# Fitting a minibinder to a LuxR-type helix-turn-helix domain

A phenylalanine stands out on one helix of this target, offering a broad aromatic face among smaller hydrophobic and charged neighbours. The target is an HTH luxR-type domain-containing protein from Actinomycetota, possibly just one domain of it. Every structure and binding effect here is computed, and none has been measured.

Target sequence: MLERGVPHPTSSQRQQEIRKAFDALTPRQREICALISEGLINEEIANQLTVEPASVKRAVTRILATLGLRNRTQIAIGWFKAGM

Starting minibinder: SSDDDDRDDRVERDDLEEFKRLFRQTKARLQQNQGSGAAAALRRYLRRLAKAYKRYKKQFKKKLAARGESDFDDDDDDMADFIDDDDDDSSSS

Folding the sequences together gives this model.
Amino acid sequence: MLERGVPHPTSSQRQQEIRKAFDALTPRQREICALISEGLINEEIANQLTVEPASVKRAVTRILATLGLRNRTQIAIGWFKAGM
Amino acid sequence: SSDDDDRDDRVERDDLEEFKRLFRQTKARLQQNQGSGAAAALRRYLRRLAKAYKRYKKQFKKKLAARGESDFDDDDDDMADFIDDDDDDSSSS
Repeated sequence: MLERGVPHPTSSQRQQEIRKAFDALTPRQREICALISEGLINEEIANQLTVEPASVKRAVTRILATLGLRNRTQIAIGWFKAGM
Repeated sequence: SSDDDDRDDRVERDDLEEFKRLFRQTKARLQQNQGSGAAAALRRYLRRLAKAYKRYKKQFKKKLAARGESDFDDDDDDMADFIDDDDDDSSSS
């Protein structure tokens, strides 16, 4: 059994692991992550989703806790690393 | 109080640098795959990435300026070819 393939944590394999983390979020949470990845601030996200900015802020806090990330910039970076 | 602020700013600056590194890594992948069917998708992805980075950088610079600190002026943009839409040079208005 010759598995020399690749212990290299390729961007493809790492991308799949990050993508699984985002897939564990709810569809609404992923929608917010996508808008964060485009650089929108909470007011812009709230306007686009027709909700209050406080609701977006609370959702971002929960997303950060679920993903184990420290700030919204890391959400954007992870979203791109997941290939989305 | 101001020590905590300096620490947060350094973290955000490191995050912006990580954002640029991701762009450079992806651009290198595009150049290795220009003949493939994925090249158009990679170019669109790079445009989204560059645009997002520019928005995050602008937000960070405004935050620093609002506190009387405008020491951030790394403007080297490998990304210019990907976000050159009416690019009014920043600083604004």

The 93-residue binder meets the target with two helices. Each trial mutates the parent sequence, meaning the best design so far, and is compared with it.

## Trial 1

Arginine 55 to glutamate changes a second-helix residue that forms a salt bridge with target Glu44 and a hydrogen bond to the backbone of target Gly39. Predicted affinity falls. Glu55 still touches Gly39 but makes neither bond, probably because an acid repels Glu44 and cannot donate to a backbone carbonyl.

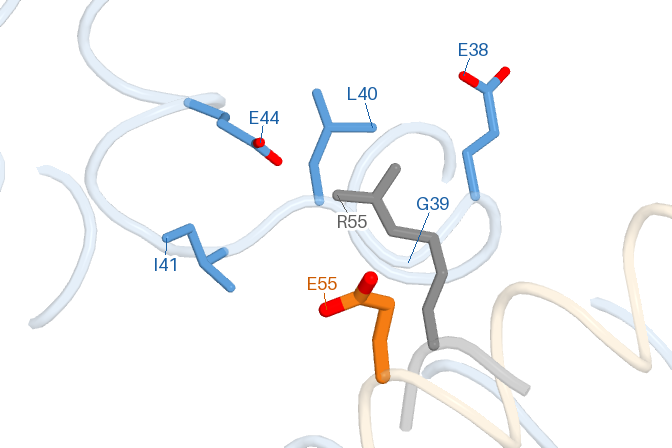
Arginine 55 to glutamate near target Gly39 and Glu44, with the old side chain gray, the new one orange and target residues blue. Each close-up shows one of several predicted models, with close polar atoms joined by dashes; the text goes by what most predictions agree on, which may be fewer bonds.

## Trial 2

Glutamate 18 to glycine comes with glutamine 59 to methionine. First-helix Glu18 bonds with target Gln74 and Lys81 and lies against Ile77; second-helix Gln59 hydrogen-bonds to the target's Gly39 backbone and touches Ile41. Computed binding goes down sharply. The pose moves, Gly18 only grazes Ile77, and Met59 keeps just Ile41. Lost polar bonds or glycine's tendency to loosen helices could be responsible.

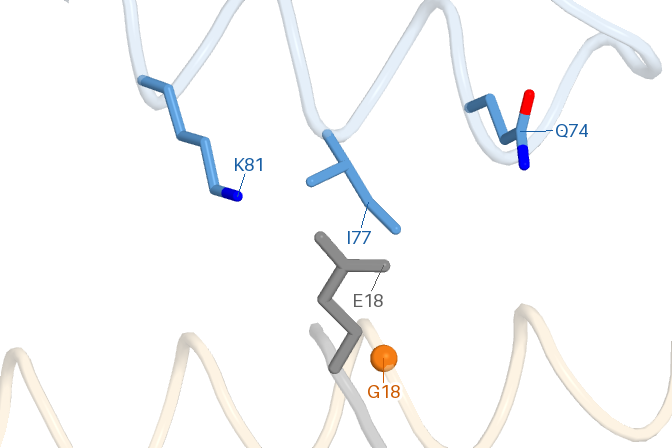
Glutamate 18 to glycine beside target Gln74, Ile77 and Lys81.

## Trial 3

Glutamate 18 to asparagine alters that partner of target Gln74, Ile77 and Lys81 on its own. The design is predicted to bind worse. Shorter and uncharged, Asn18 loses both bonds and hardly reaches Ile77. As with glycine, missing length and charge are the likely cost.

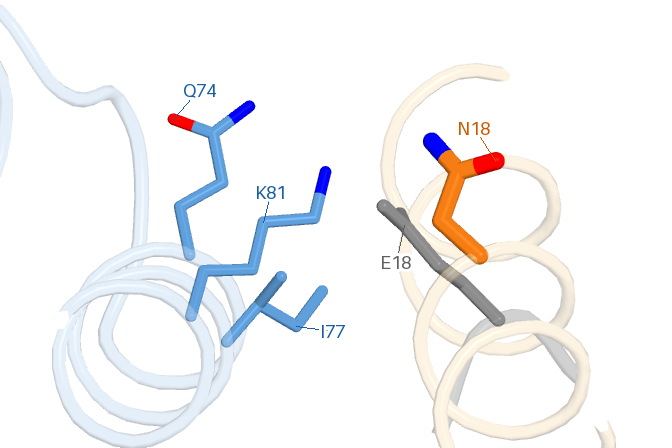
Glutamate 18 to asparagine near target Gln74, Ile77 and Lys81.

## Trial 4

Leucine 22 to glutamine is paired with alanine 52 to valine. First-helix Leu22 rests on target Phe80 and Lys81, and second-helix Ala52 on Glu38 and Phe80. The modelled interface deteriorates. Gln22 leaves the aromatic ring, while Val52 keeps both neighbours. Lost hydrophobic cover is plausible, although the bulkier valine may also crowd the site.

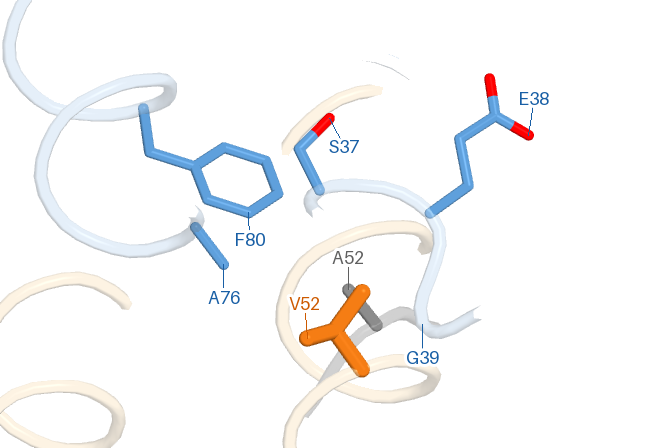
Alanine 52 to valine near target Glu38 and Phe80.

## Trial 5

Tyrosine 45 to arginine and tyrosine 56 to phenylalanine both alter the second helix. Tyr45 touches target Phe80 and hydrogen-bonds to its backbone. Tyr56 bonds to the target's Ile36 backbone and meets Gly39, Thr73 and Ala76.

Predicted affinity rises, and this becomes the parent sequence. Arg45 preserves both interactions with Phe80. Phe56 gives up the hydrogen bond but nestles among target Ile36, Gly39, Arg72, Thr73 and Ala76. That pocket may suit a nonpolar ring, though neither mutation can be credited alone.

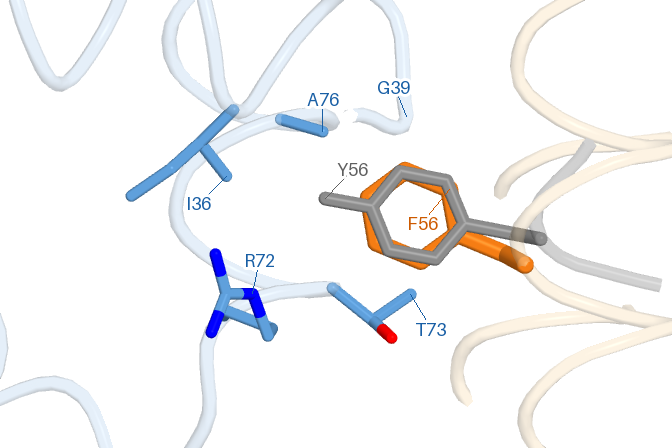
Tyrosine 56 to phenylalanine among target Ile36, Gly39, Arg72, Thr73 and Ala76.

## Trial 6

Valine 11 to tryptophan enlarges a first-helix residue lying against Arg70 in a target loop. The result is superior by the score and becomes the parent sequence. Trp11 keeps that partner, and its broad ring may cover the arginine better. Binder Asp5 also gains a hydrogen bond to target Asn42, contact with Val60 and a salt bridge with Arg72, so the benefit could be partly indirect.

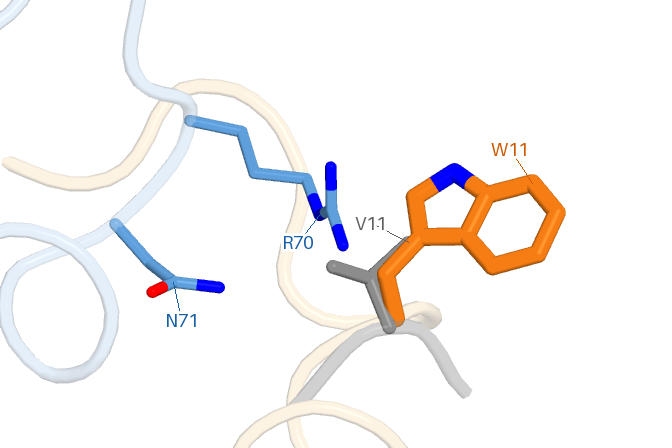
Valine 11 to tryptophan beside target Arg70 and Asn71.

## Trial 7

Tyrosine 53 to phenylalanine removes a hydroxyl from a second-helix residue with no lasting target contact. Computed binding is essentially unchanged, and the parent sequence stays. Phe53 also remains off the interface, which probably explains the indifference.

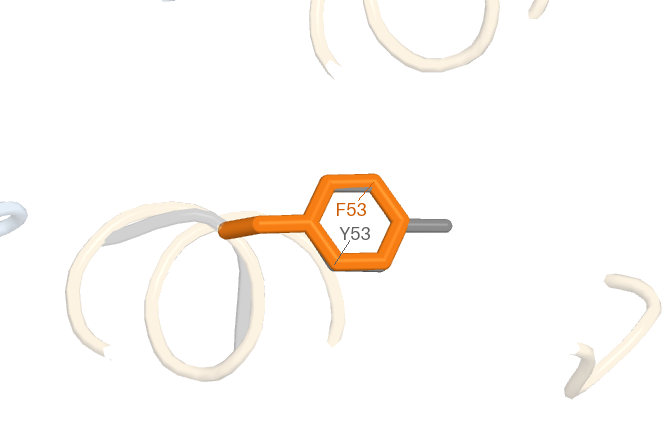
Tyrosine 53 to phenylalanine, with no target residue close enough to draw.

## Trial 8

Arginine 45 to lysine accompanies arginine 48 to lysine. Both second-helix arginines touch target Phe80, and they hydrogen-bond to the backbones of Phe80 and Met84, respectively. The pair is inferior by the score. Both bonds vanish; Lys48 stays against the ring, but Lys45 merely brushes it. Positive charge alone seems insufficient, perhaps because arginine's flat tip offers more surface and more hydrogen-bond donors.

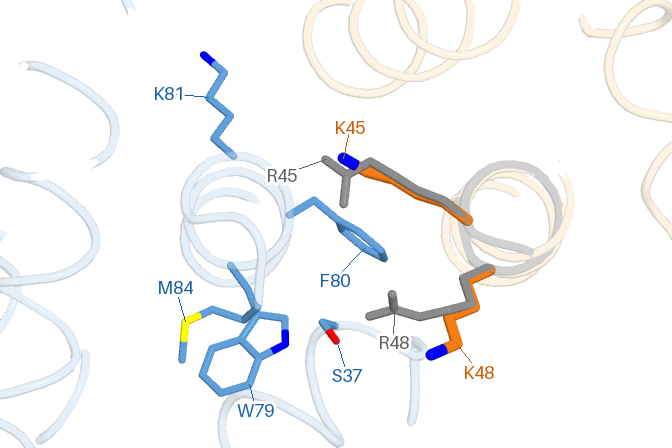
Arginines 45 and 48 to lysine around target Phe80 and Met84.

## Trial 9

Aspartate 15 to asparagine joins phenylalanine 19 to leucine in the first helix. Asp15 bonds with target Arg70 and Asn71 and touches Thr73 and Gln74, while Phe19 covers Ala76, Ile77 and Phe80. Predicted affinity holds roughly level, and neither mutation is kept. Asn15 retains the Asn71 bond but loses the salt bridge, and Leu19 reaches only Ile77. New contacts from binder Glu12 to target Asn71 and Thr73 may compensate.

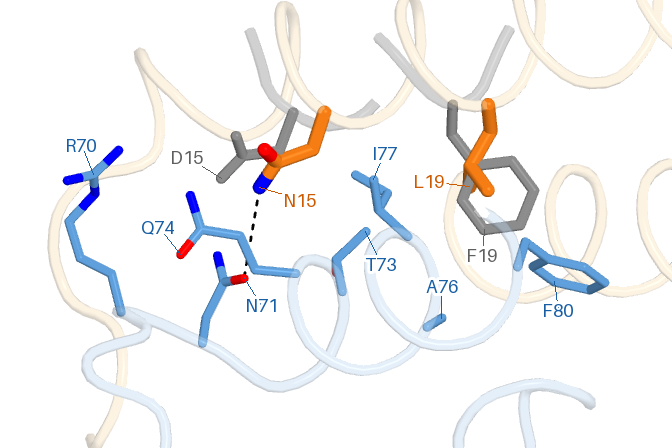
Aspartate 15 to asparagine and phenylalanine 19 to leucine near target Arg70, Asn71, Ile77 and Phe80.

## Trial 10

Arginine 44 to histidine changes a second-helix residue that has no stable partner on the target. The modelled interface is about as good as before, so the parent sequence stands. His44 finds no partner either, suggesting that this position contributes little directly.

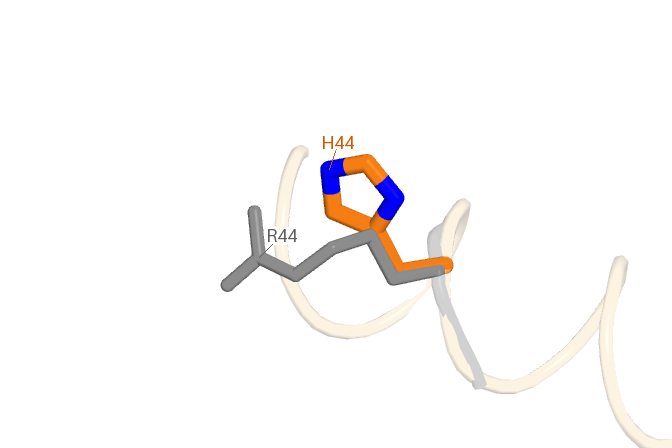
Arginine 44 to histidine, too far from the target for any of its residues to appear.

## Trial 11

Aspartate 4 to asparagine comes with leucine 22 to arginine. Asp4, in a binder loop, skims target Lys57, and Leu22 lies against Phe80 and Lys81. Computed binding goes down. Asn4 has no consistent contact, while Arg22 leaves Phe80 and brings positive charge close to Lys81. Both polar replacements at 22 lose the ring, hinting at a hydrophobic preference, but neither is tested alone.

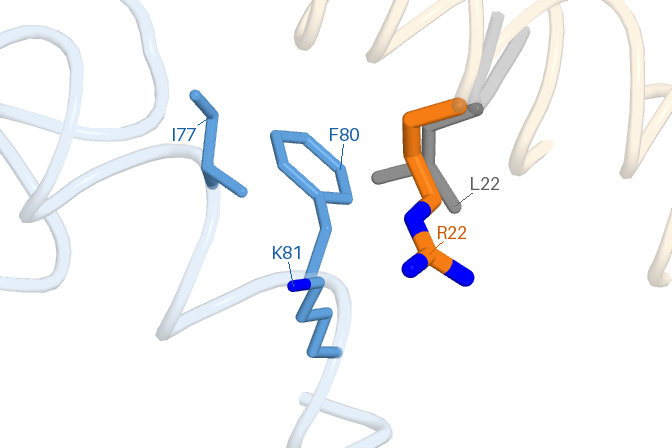
Leucine 22 to arginine beside target Phe80 and Lys81.

## Trial 12

Alanine 52 to tyrosine puts a large ring where a methyl group touches target Glu38. Predicted affinity falls steeply. Tyr52 reaches target Ser37, Gly39, Thr73 and Ala76 and hydrogen-bonds to Thr73, but the binder shifts and its Asp5 loses Asn42, Val60 and Arg72. The ring probably cannot fit the original pose, so local gains come at the expense of distant contacts.

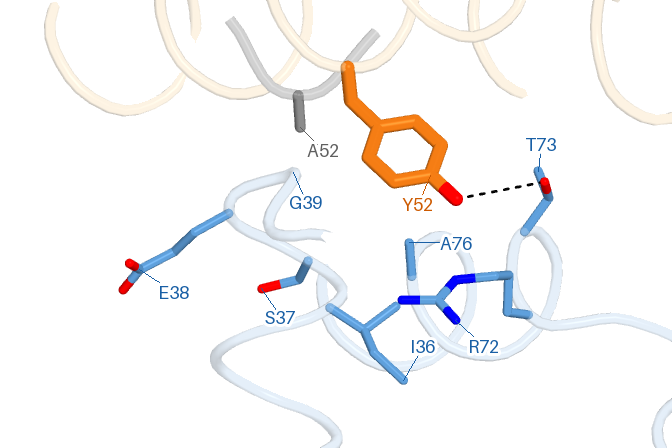
Alanine 52 to tyrosine near target Ser37, Glu38, Gly39, Thr73 and Ala76.

## Trial 13

Arginine 45 to glutamate reverses the charge of a residue that touches target Phe80 and bonds to its backbone. This variant is predicted to bind worse. Glu45 disengages, and binder Arg48 loses its bond to target Met84. Tyrosine and arginine can each present a flat surface and a hydrogen-bond donor here, a seemingly useful combination that lysine and glutamate lack.

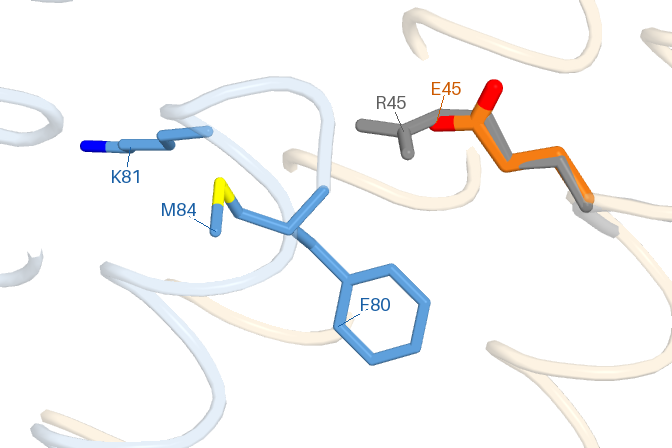
Arginine 45 to glutamate near target Phe80, Lys81 and Met84.

## Trial 14

Leucine 16 to alanine is combined with leucine 49 to phenylalanine. First-helix Leu16 lightly touches target Thr73, and second-helix Leu49 sits against Phe80. The modelled interface deteriorates badly. Ala16 loses contact and Phe49 still meets Phe80, but the pose changes and binder Asp5 loses its hold. Either mutation might disturb how the binder's helices fit together.

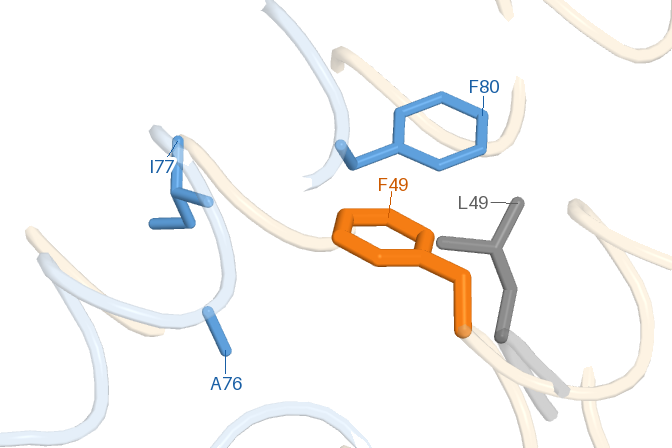
Leucine 49 to phenylalanine near target Ala76, Ile77 and Phe80.

## Trial 15

Alanine 52 to serine adds a hydroxyl to the small residue beside target Glu38. The two designs are about equal by the score, and alanine stays. Ser52 keeps Glu38, touches Phe80 and hydrogen-bonds to the target's Ser37 backbone, while binder Leu22 slips off Phe80. Together with the valine and tyrosine results, this suggests that small size matters more than polarity.

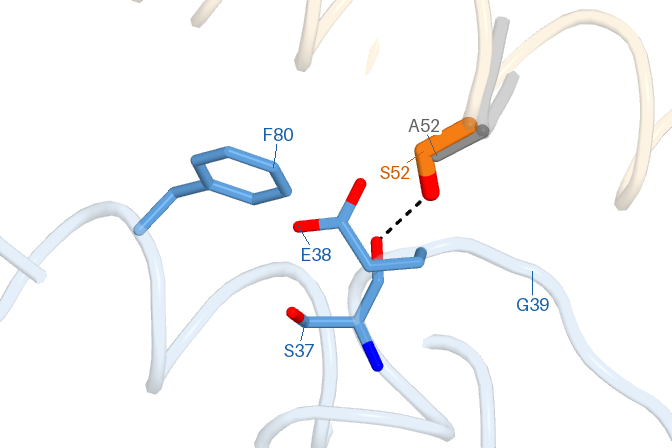
Alanine 52 to serine beside target Ser37, Glu38 and Phe80.

## Trial 16

Aspartate 8 to proline is paired with arginine 55 to glutamate. Asp8, in a binder loop, grazes target Arg70 and Asn71; Arg55 touches Gly39 and pairs with Glu44. Predicted affinity falls. Pro8 makes no lasting contact, and Glu55 meets Gly39 and Ile41 without a salt bridge. Charge reversal is costly by itself in trial 1, and proline may also reshape the loop, where binder Asp5 loses its contacts.

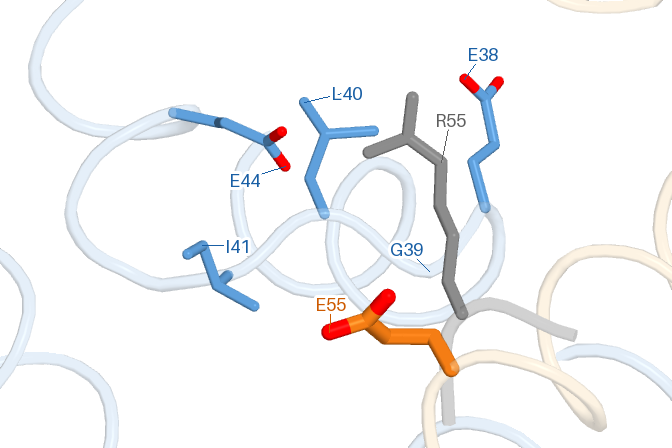
Arginine 55 to glutamate near target Gly39, Ile41 and Glu44.

## What the target wants

The best design comes from trial 6 and carries tyrosine 45 to arginine, tyrosine 56 to phenylalanine and valine 11 to tryptophan. It is predicted to bind better than the start, with a confidently modelled interface.

Final sequence: SSDDDDRDDRWERDDLEEFKRLFRQTKARLQQNQGSGAAAALRRRLRRLAKAYKRFKKQFKKKLAARGESDFDDDDDDMADFIDDDDDDSSSS

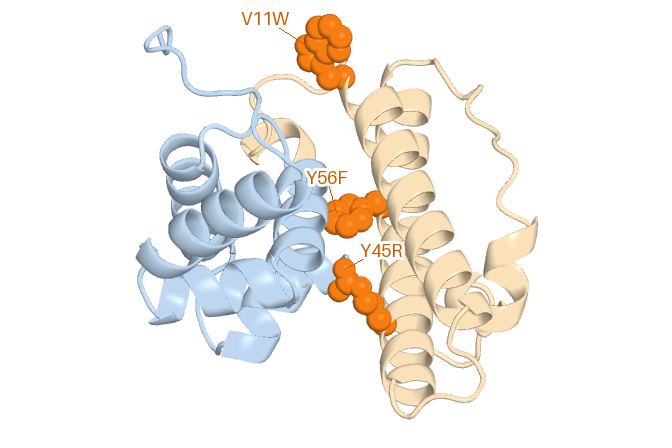
The final complex, with the target pale blue, the binder pale orange and the changed side chains as orange spheres.

The predictions favor surrounding target Phe80 with hydrophobic side chains at binder positions 22 and 49, both leucine, flanked by Arg45 and Arg48, which can also bond to the target backbone. Binder Phe19 joins this cluster, though leucine is tolerated there alongside Asn15. They also favor an aromatic ring at 56 in the pocket by target Ile36 and Ala76, tryptophan at 11 against target Arg70, and alanine or serine at 52.

Around the edges, the predictions favor complementary charges: binder Glu18 with target Lys81, Arg55 with Glu44, and Asp5 with Arg72. Binder Gln59 adds a hydrogen bond to the target's Gly39 backbone. They disfavor bulk at 52, acids at 45 or 55, and short neutral residues at 18. On the less certain evidence of paired mutations, avoid polar residues at 22, lysines at 45 and 48, and alanine at 16 with phenylalanine at 49.